Engineer: The target is probable glycine cleavage system H protein 3 from Saccharolobus solfataricus.

Its sequence: MKILGFTFPDDLLYEPEKHVWVRIEDNSVVSIGVTDLGQYMAGKIFQVTAKQKGEKVNGRSVLFSIESAKWIGKFRLPIEGEVFDVNEEVVKNPSIINERPYDSWIVKIRVEDMDIIKRTFKPIQEVYKQFEEEAKRVVR

The starting design, a 71-residue minibinder: SAAEFRAFRKEYRSNAREIRAFARRNPGQRRELDAAVEFMSKFYKGLNEEDVEEARRKAEHQRAFLRRLRQ

In silico complex, binder last:
Amino acid sequence: MKILGFTFPDDLLYEPEKHVWVRIEDNSVVSIGVTDLGQYMAGKIFQVTAKQKGEKVNGRSVLFSIESAKWIGKFRLPIEGEVFDVNEEVVKNPSIINERPYDSWIVKIRVEDMDIIKRTFKPIQEVYKQFEEEAKRVVR
Amino acid sequence: SAAEFRAFRKEYRSNAREIRAFARRNPGQRRELDAAVEFMSKFYKGLNEEDVEEARRKAEHQRAFLRRLRQ
């Protein structure tokens, strides 16, 4: 789906308050990244840090942080599990998030409860209105 | 401490207002600055006195940004 020039793939799940997308990779592993609108609002990203592979996480954990000249965001999500993988290309070259946000997953998590993922993150059809309202404020 | 957290929060809010004021005076940057302030607010929400180090880091970063903006 496109919303005011921003792309939101139909096969992902979204959390619009933090501008996070999730891809379910298999029965227990998810990839997490920042949406097209989210990277636009953040501006040019020059630093990403992430939890290390093998670390256990919960809703209070900072899964990753993103820094631009204008803003720092620490990403806490209601996800319990373990860091399965970290995208070293994103860590080494953070601005790739600005260029290809949906190819630039930041962390993969092996989750304890996939039902929490499906309750927290929604298809674009359920959340597009919030994205549209925010897009209106920044493009026009 | 709790007092430190409250001081950093007050500074963060005050500087956000100054960034919005600058944006109104500088229409060519308004969209970019309004988006930045919105993100500052969204990612500050939910912090409490246990998060004093995060609040300090955010206040320091925002202060540096505001200083650069005014040059």

How does it sit?

Analyst: Its second and third helices face the target. Binder F39 and F43 lie against a largely nonpolar patch that includes target M41, W71 and F75, while binder E32, H61 and F65 gather around target K70. Salt bridges flank this area. These structures, like every change in binding that follows, come from computation and not from measurement. Each trial starts from the best design so far, the template.

Engineer: The first replacement is F43->W. In the second helix, F43 touches target K18, W71, G73 and F75. What happens?

Analyst: It ranks lower than the template. Tryptophan reaches the same residues, but binder A35 and E38 lose contact with target M41. The larger ring may nudge the helix out of place.

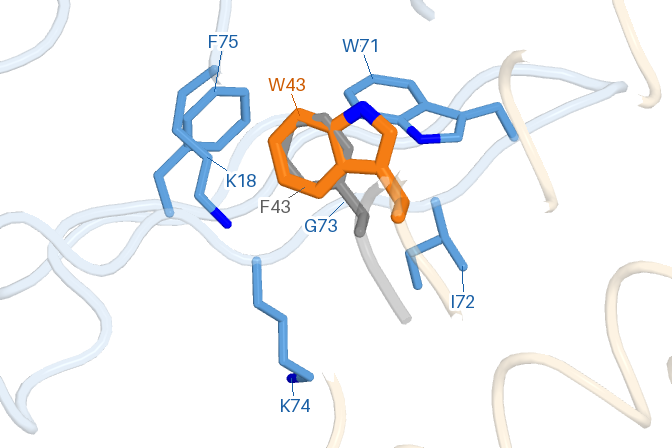
F43->W beside target K18, W71, G73 and F75, with the old side chain gray, the new one orange and target residues blue. Here and below, any dashes link polar atoms that lie close in one sampled model; the text follows the consensus of the predictions, so the two can differ.

Engineer: What about L47->R, at a loop residue that only grazes target R76?

Analyst: That scores far below the template, and the binder cannot be placed reliably. A positive charge near R76 could be repelled, or the loop may need leucine to hold its shape.

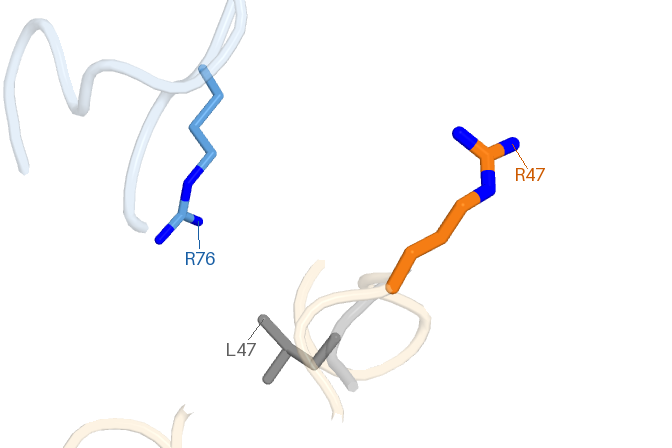
L47->R near target R76, overlaid on the template's pose.

Engineer: Next is F39->W. F39, in the second helix, nestles among target H19, G38, M41, A42 and W71.

Analyst: The variant underperforms in silico. Tryptophan keeps those neighbours and hydrogen-bonds to the backbone of target E17, but the backbone hydrogen bond to W71 goes, as does binder H61's bond to target E67. The site probably has little room for extra bulk.

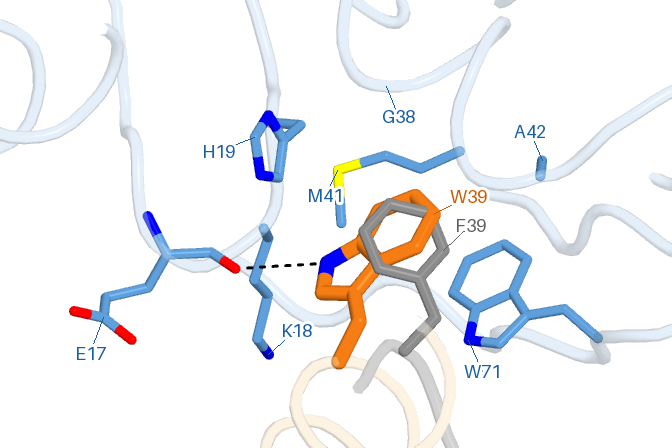
F39->W among target E17, H19, M41, A42 and W71.

Engineer: And E32->D? Earlier in that helix, E32 lies along target K70 and forms a salt bridge with it.

Analyst: The two rank about level, so the template stays. Aspartate trades those contacts for a backbone hydrogen bond with K70, which suggests the salt bridge itself is dispensable.

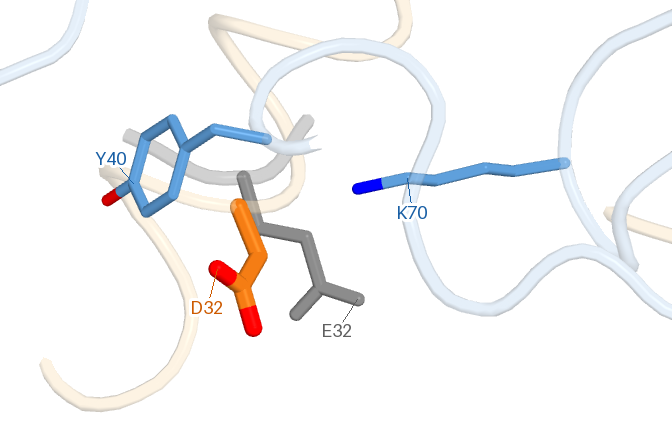
E32->D with target Y40 and K70.

Engineer: How does F43->L fare, replacing the ring that meets target K18, W71, G73 and F75?

Analyst: It is a far poorer predicted binder, with no dependable bound arrangement. Leucine is also hydrophobic, so the site may need the flat face and reach of a ring.

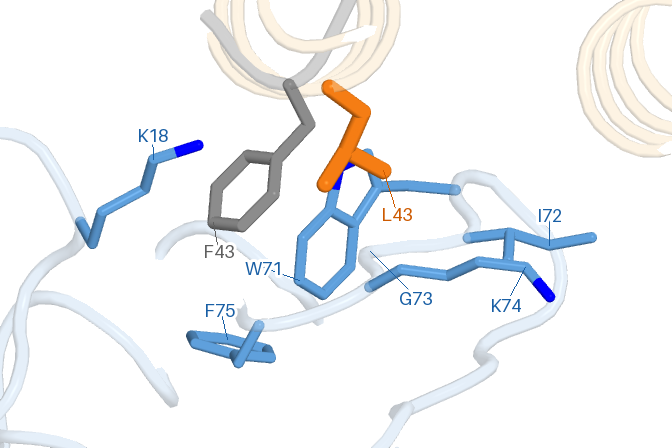
F43->L superimposed on the template's pose, near target K18, W71 and F75.

Engineer: Take M40->L. This second-helix methionine only brushes target K70 and W71.

Analyst: It ranks far lower, and its placement is uncertain. Such light contacts don't explain the drop. Leucine branches nearer the backbone and may fit poorly where a slender, flexible chain sits.

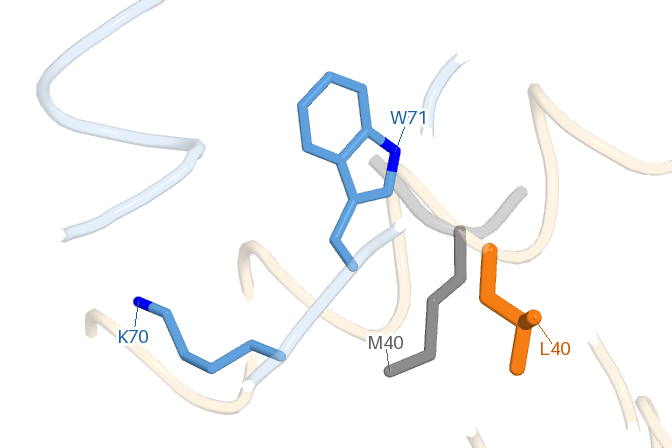
M40->L by target K70 and W71, overlaid on the template's pose.

Engineer: Now F43->S + D51->Y. F43 rests on the patch around target W71, and loop residue D51 skims target R60 and R76.

Analyst: The pair scores far below the template and yields no trustworthy complex. Small, polar serine plausibly leaves the patch uncovered, but the tyrosine's share cannot be separated.

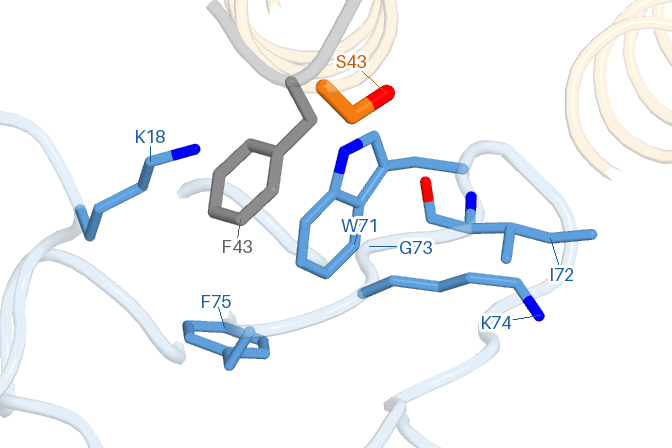
F43->S on the template's pose, with target K18, W71 and F75.

Engineer: What does E54->P do? In the third helix, E54 touches target K74 and forms a salt bridge with target R76.

Analyst: It underperforms heavily in silico, without a settled position on the target. Proline removes the charge and lacks the backbone amide hydrogen that helices use for bonding. Either could matter.

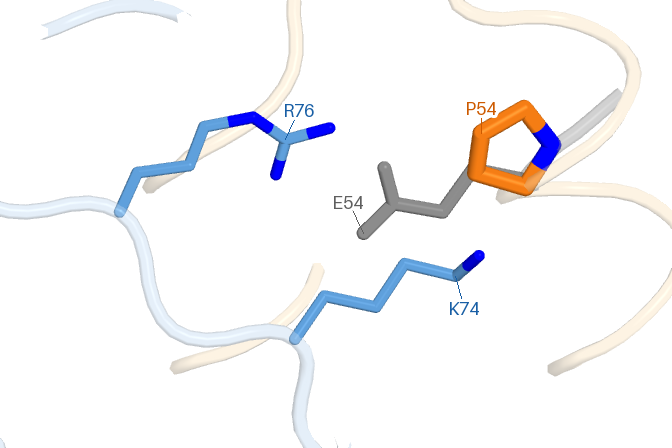
E54->P near target K74 and R76, laid over the template's pose.

Engineer: Then L47->F, at the loop position on the fringe of target R76?

Analyst: This ranks far lower. Phenylalanine finds no lasting target contact. Binder E38 gains contacts along the target helix around R137, but binder F39 loses target G38 and its bond to W71, and binder F43 loses target K18. As arginine also fares poorly, leucine may help position the helices from within the binder.

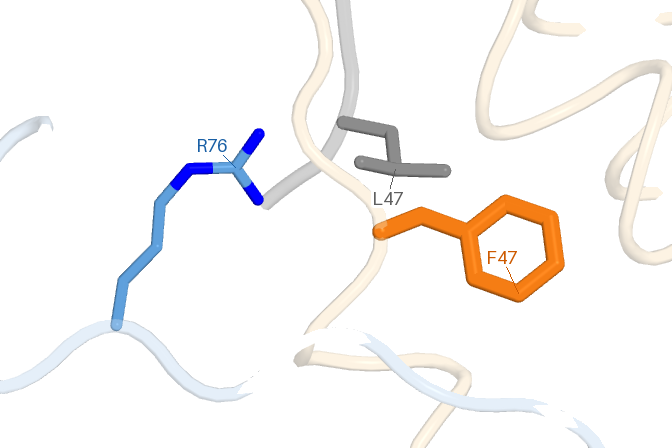
L47->F with target R76.

Engineer: How about E32->A, at the glutamate paired with target K70?

Analyst: Alanine makes a much poorer predicted binder, whose docking is unresolved. Since aspartate is tolerated, a negative or at least polar side chain seems useful near this lysine, even without a direct salt bridge.

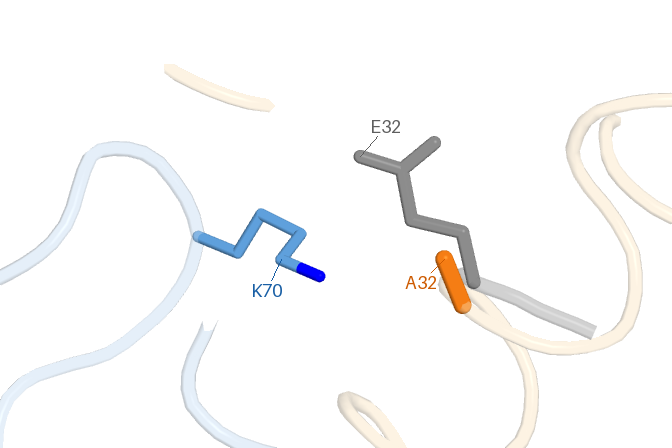
E32->A beside target K70, superimposed on the template's pose.

Engineer: Consider E38->H + M40->Q, both in the second helix. E38 touches target M41, pairs with R137 and sits close to E134, while M40 lightly meets target K70 and W71.

Analyst: Together they outperform the template in silico, and both carry forward. H38 hydrogen-bonds to target E134 and rests against it and R137. Q40 lies on target W71 and bonds to the backbone of K70. Relieving repulsion between the glutamates and adding polar partners may outweigh the hydrogen bonds lost from binder F39 to target W71 and binder H61 to target E67. This trial alone cannot divide the credit.

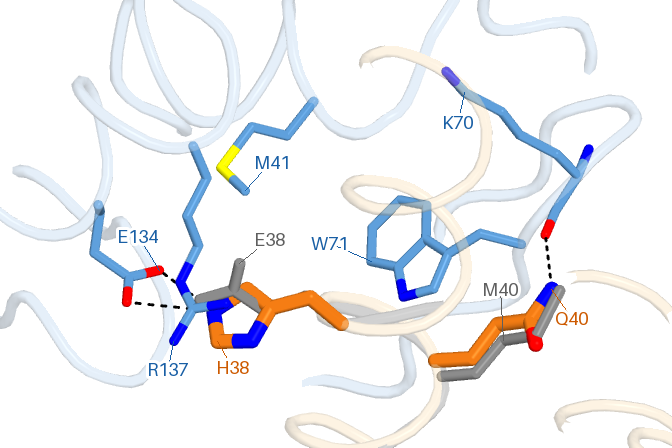
E38->H + M40->Q with target M41, K70, W71, E134 and R137.

Engineer: Next, F65->L in the third helix. In this template the ring contacts target A69 and K70.

Analyst: It scores above the template and takes its place. Leucine keeps the K70 contact, and binder R68 now reaches A69. Binder Q40 shifts its hydrogen bond to the backbone of target I72, while binder K42 loses its bond to target E17's backbone. A smaller hydrophobic side chain may let the helix settle better against this target loop.

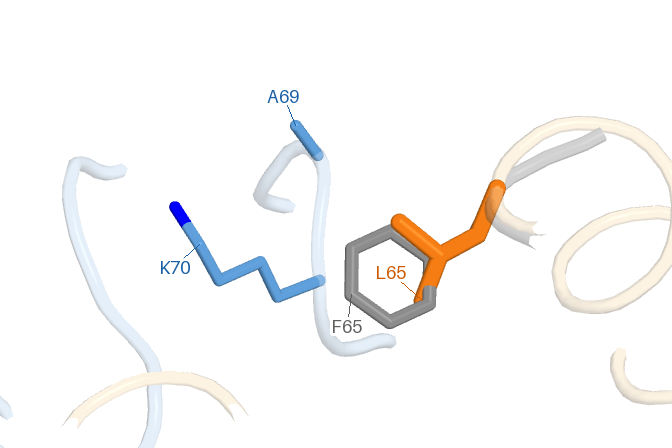
F65->L next to target A69 and K70.

Engineer: And F39->L, where the ring touches target H19, G38, M41, A42 and W71?

Analyst: That is a better predicted binder and becomes the template. Leucine retains only M41, A42 and W71, but binder A36 gains a backbone-to-backbone hydrogen bond with M41. Binder E32 loses its salt bridge, and F43 its contact with target G73. Less bulk probably lets the backbones approach, which fits tryptophan's lower rank here.

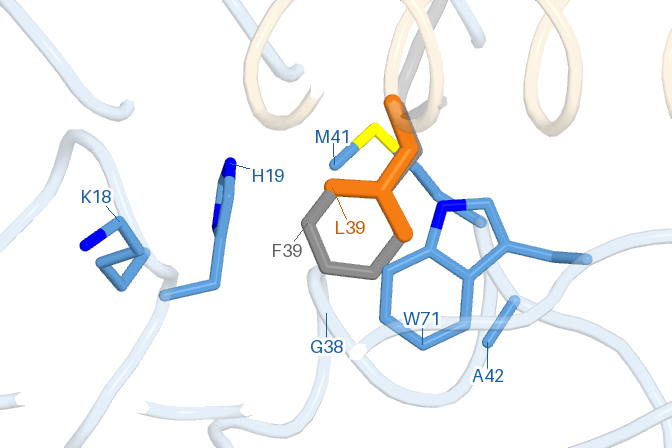
F39->L among target H19, G38, M41, A42 and W71.

Engineer: What of E54->D + L65->Y? E54 meets target K74 and R76, and L65 leans on target K70.

Analyst: The combination ranks far lower. Aspartate keeps the K74 contact and the R76 salt bridge, and tyrosine touches target A69 and K70. Some earlier contacts return, but binder L33 loses target K70, and binder A35 loses target M41 and V138. A bulky ring at 65 or a shorter reach at 54 might tilt the binder; neither is isolated.

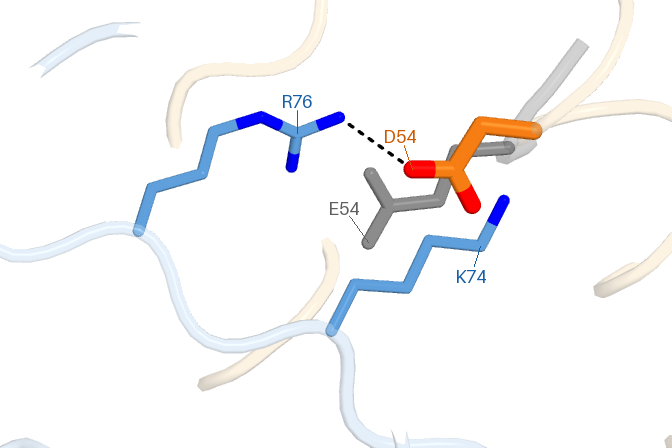
E54->D with target K74 and R76.

Engineer: Now H38->Y + F43->W. H38 engages target E134 and R137, and F43 covers target K18, W71 and F75.

Analyst: This scores below the template. Tyrosine preserves histidine's contacts and adds target M41, while tryptophan keeps the ring's partners and bonds to target K74's backbone. These gains don't explain the result, though F43->W also ranks lower on its own in the starting design.

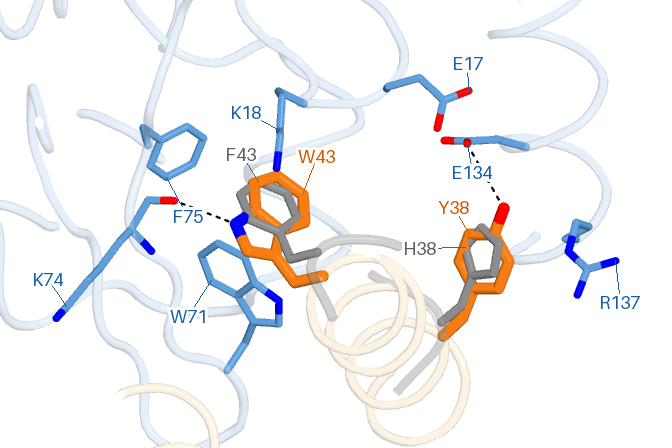
H38->Y + F43->W with target K18, W71, K74, F75, E134 and R137.

Engineer: What happens with L65->D, at the leucine against target K70?

Analyst: It underperforms by a wide margin in silico, and no reliable placement emerges. An acid might seem a natural partner for lysine, but this position probably meets the hydrocarbon stretch of K70, where burying a charge is costly.

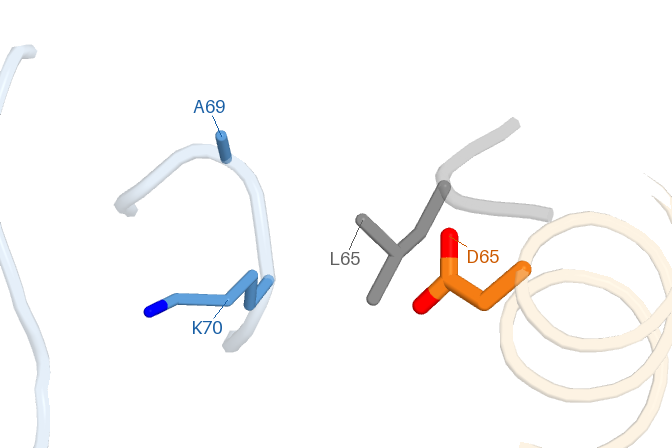
L65->D near target A69 and K70, overlaid on the template's pose.

Engineer: And Q40->L + H61->Y? Q40 touches target W71 and bonds to I72's backbone. In the third helix, H61 contacts target E67, K70, W71 and I72 and bonds to S68's backbone.

Analyst: The result is a far poorer predicted binder, with its position left uncertain. Leucine cannot make glutamine's side-chain hydrogen bond, and tyrosine may be too long for histidine's niche. Either could be responsible, although leucine at 40 also fares badly alone in the starting design.

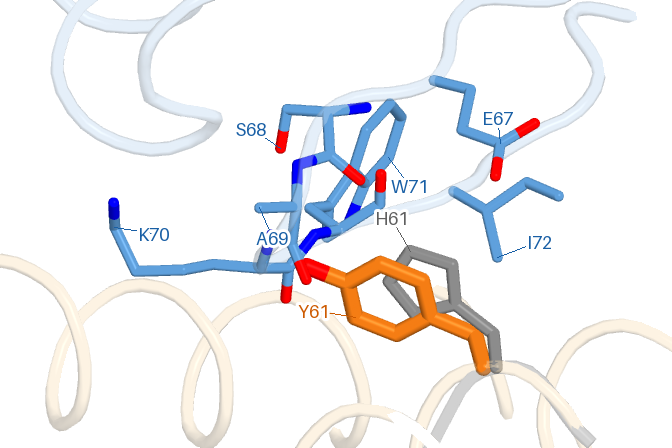
H61->Y on the template's pose, with target E67, S68, K70, W71 and I72.

Engineer: What about Q40->M, restoring methionine where glutamine meets target W71 and the backbone of I72?

Analyst: It ranks lower, so glutamine stays. Methionine still touches W71, but the I72 hydrogen bond disappears, along with the backbone bond between binder A36 and target M41. This isolates a contribution from Q40, probably through its amide anchoring the helix to the target strand.

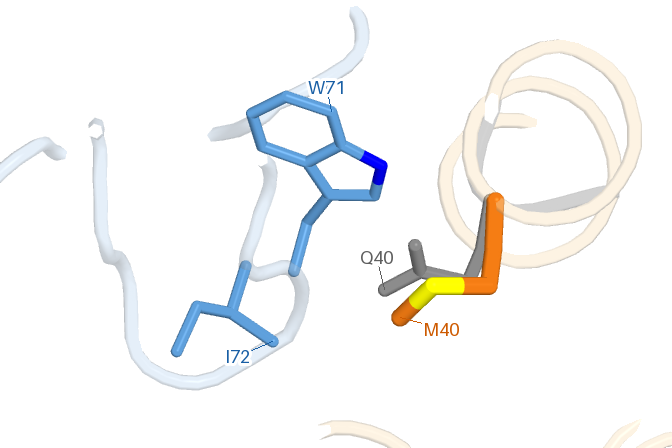
Q40->M beside target W71 and I72.

Engineer: Which design ranks highest overall?

Analyst: The one carrying E38->H + F39->L + M40->Q + F65->L. It is a far better predicted binder than the start, with a confidently modelled interface.

Its sequence: SAAEFRAFRKEYRSNAREIRAFARRNPGQRRELDAAVHLQSKFYKGLNEEDVEEARRKAEHQRALLRRLRQ

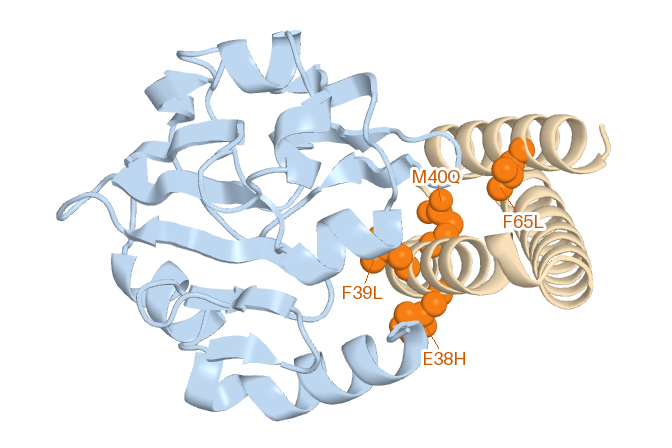
The final complex, with the target pale blue, the binder pale orange and side chains that differ from the start as orange spheres.

Engineer: So what does this target want from a binder?

Analyst: The predictions favor closely sized hydrophobic side chains: leucine at binder 39 against target M41, A42 and W71, phenylalanine at 43 against target K18, W71 and F75, and leucine at 65 along target K70.

Around those they favor polar partners, most clearly glutamine at binder 40 for the backbone of target I72, and an acidic residue at 32 near target K70. The top design also pairs binder H38 with target E134, binder E54 with target R76 and binder H61 with target S68's backbone, though their separate contributions are less certain.

They disfavor tryptophan at binder 39 or 43, loss of the ring at 43, leucine at 40, alanine at 32, proline at 54 and aspartate at 65. They also favor keeping binder L47 over arginine or phenylalanine, despite its marginal contact. Additional contacts alone do not make a better predicted binder here; side chains that let both helices sit well appear to matter more.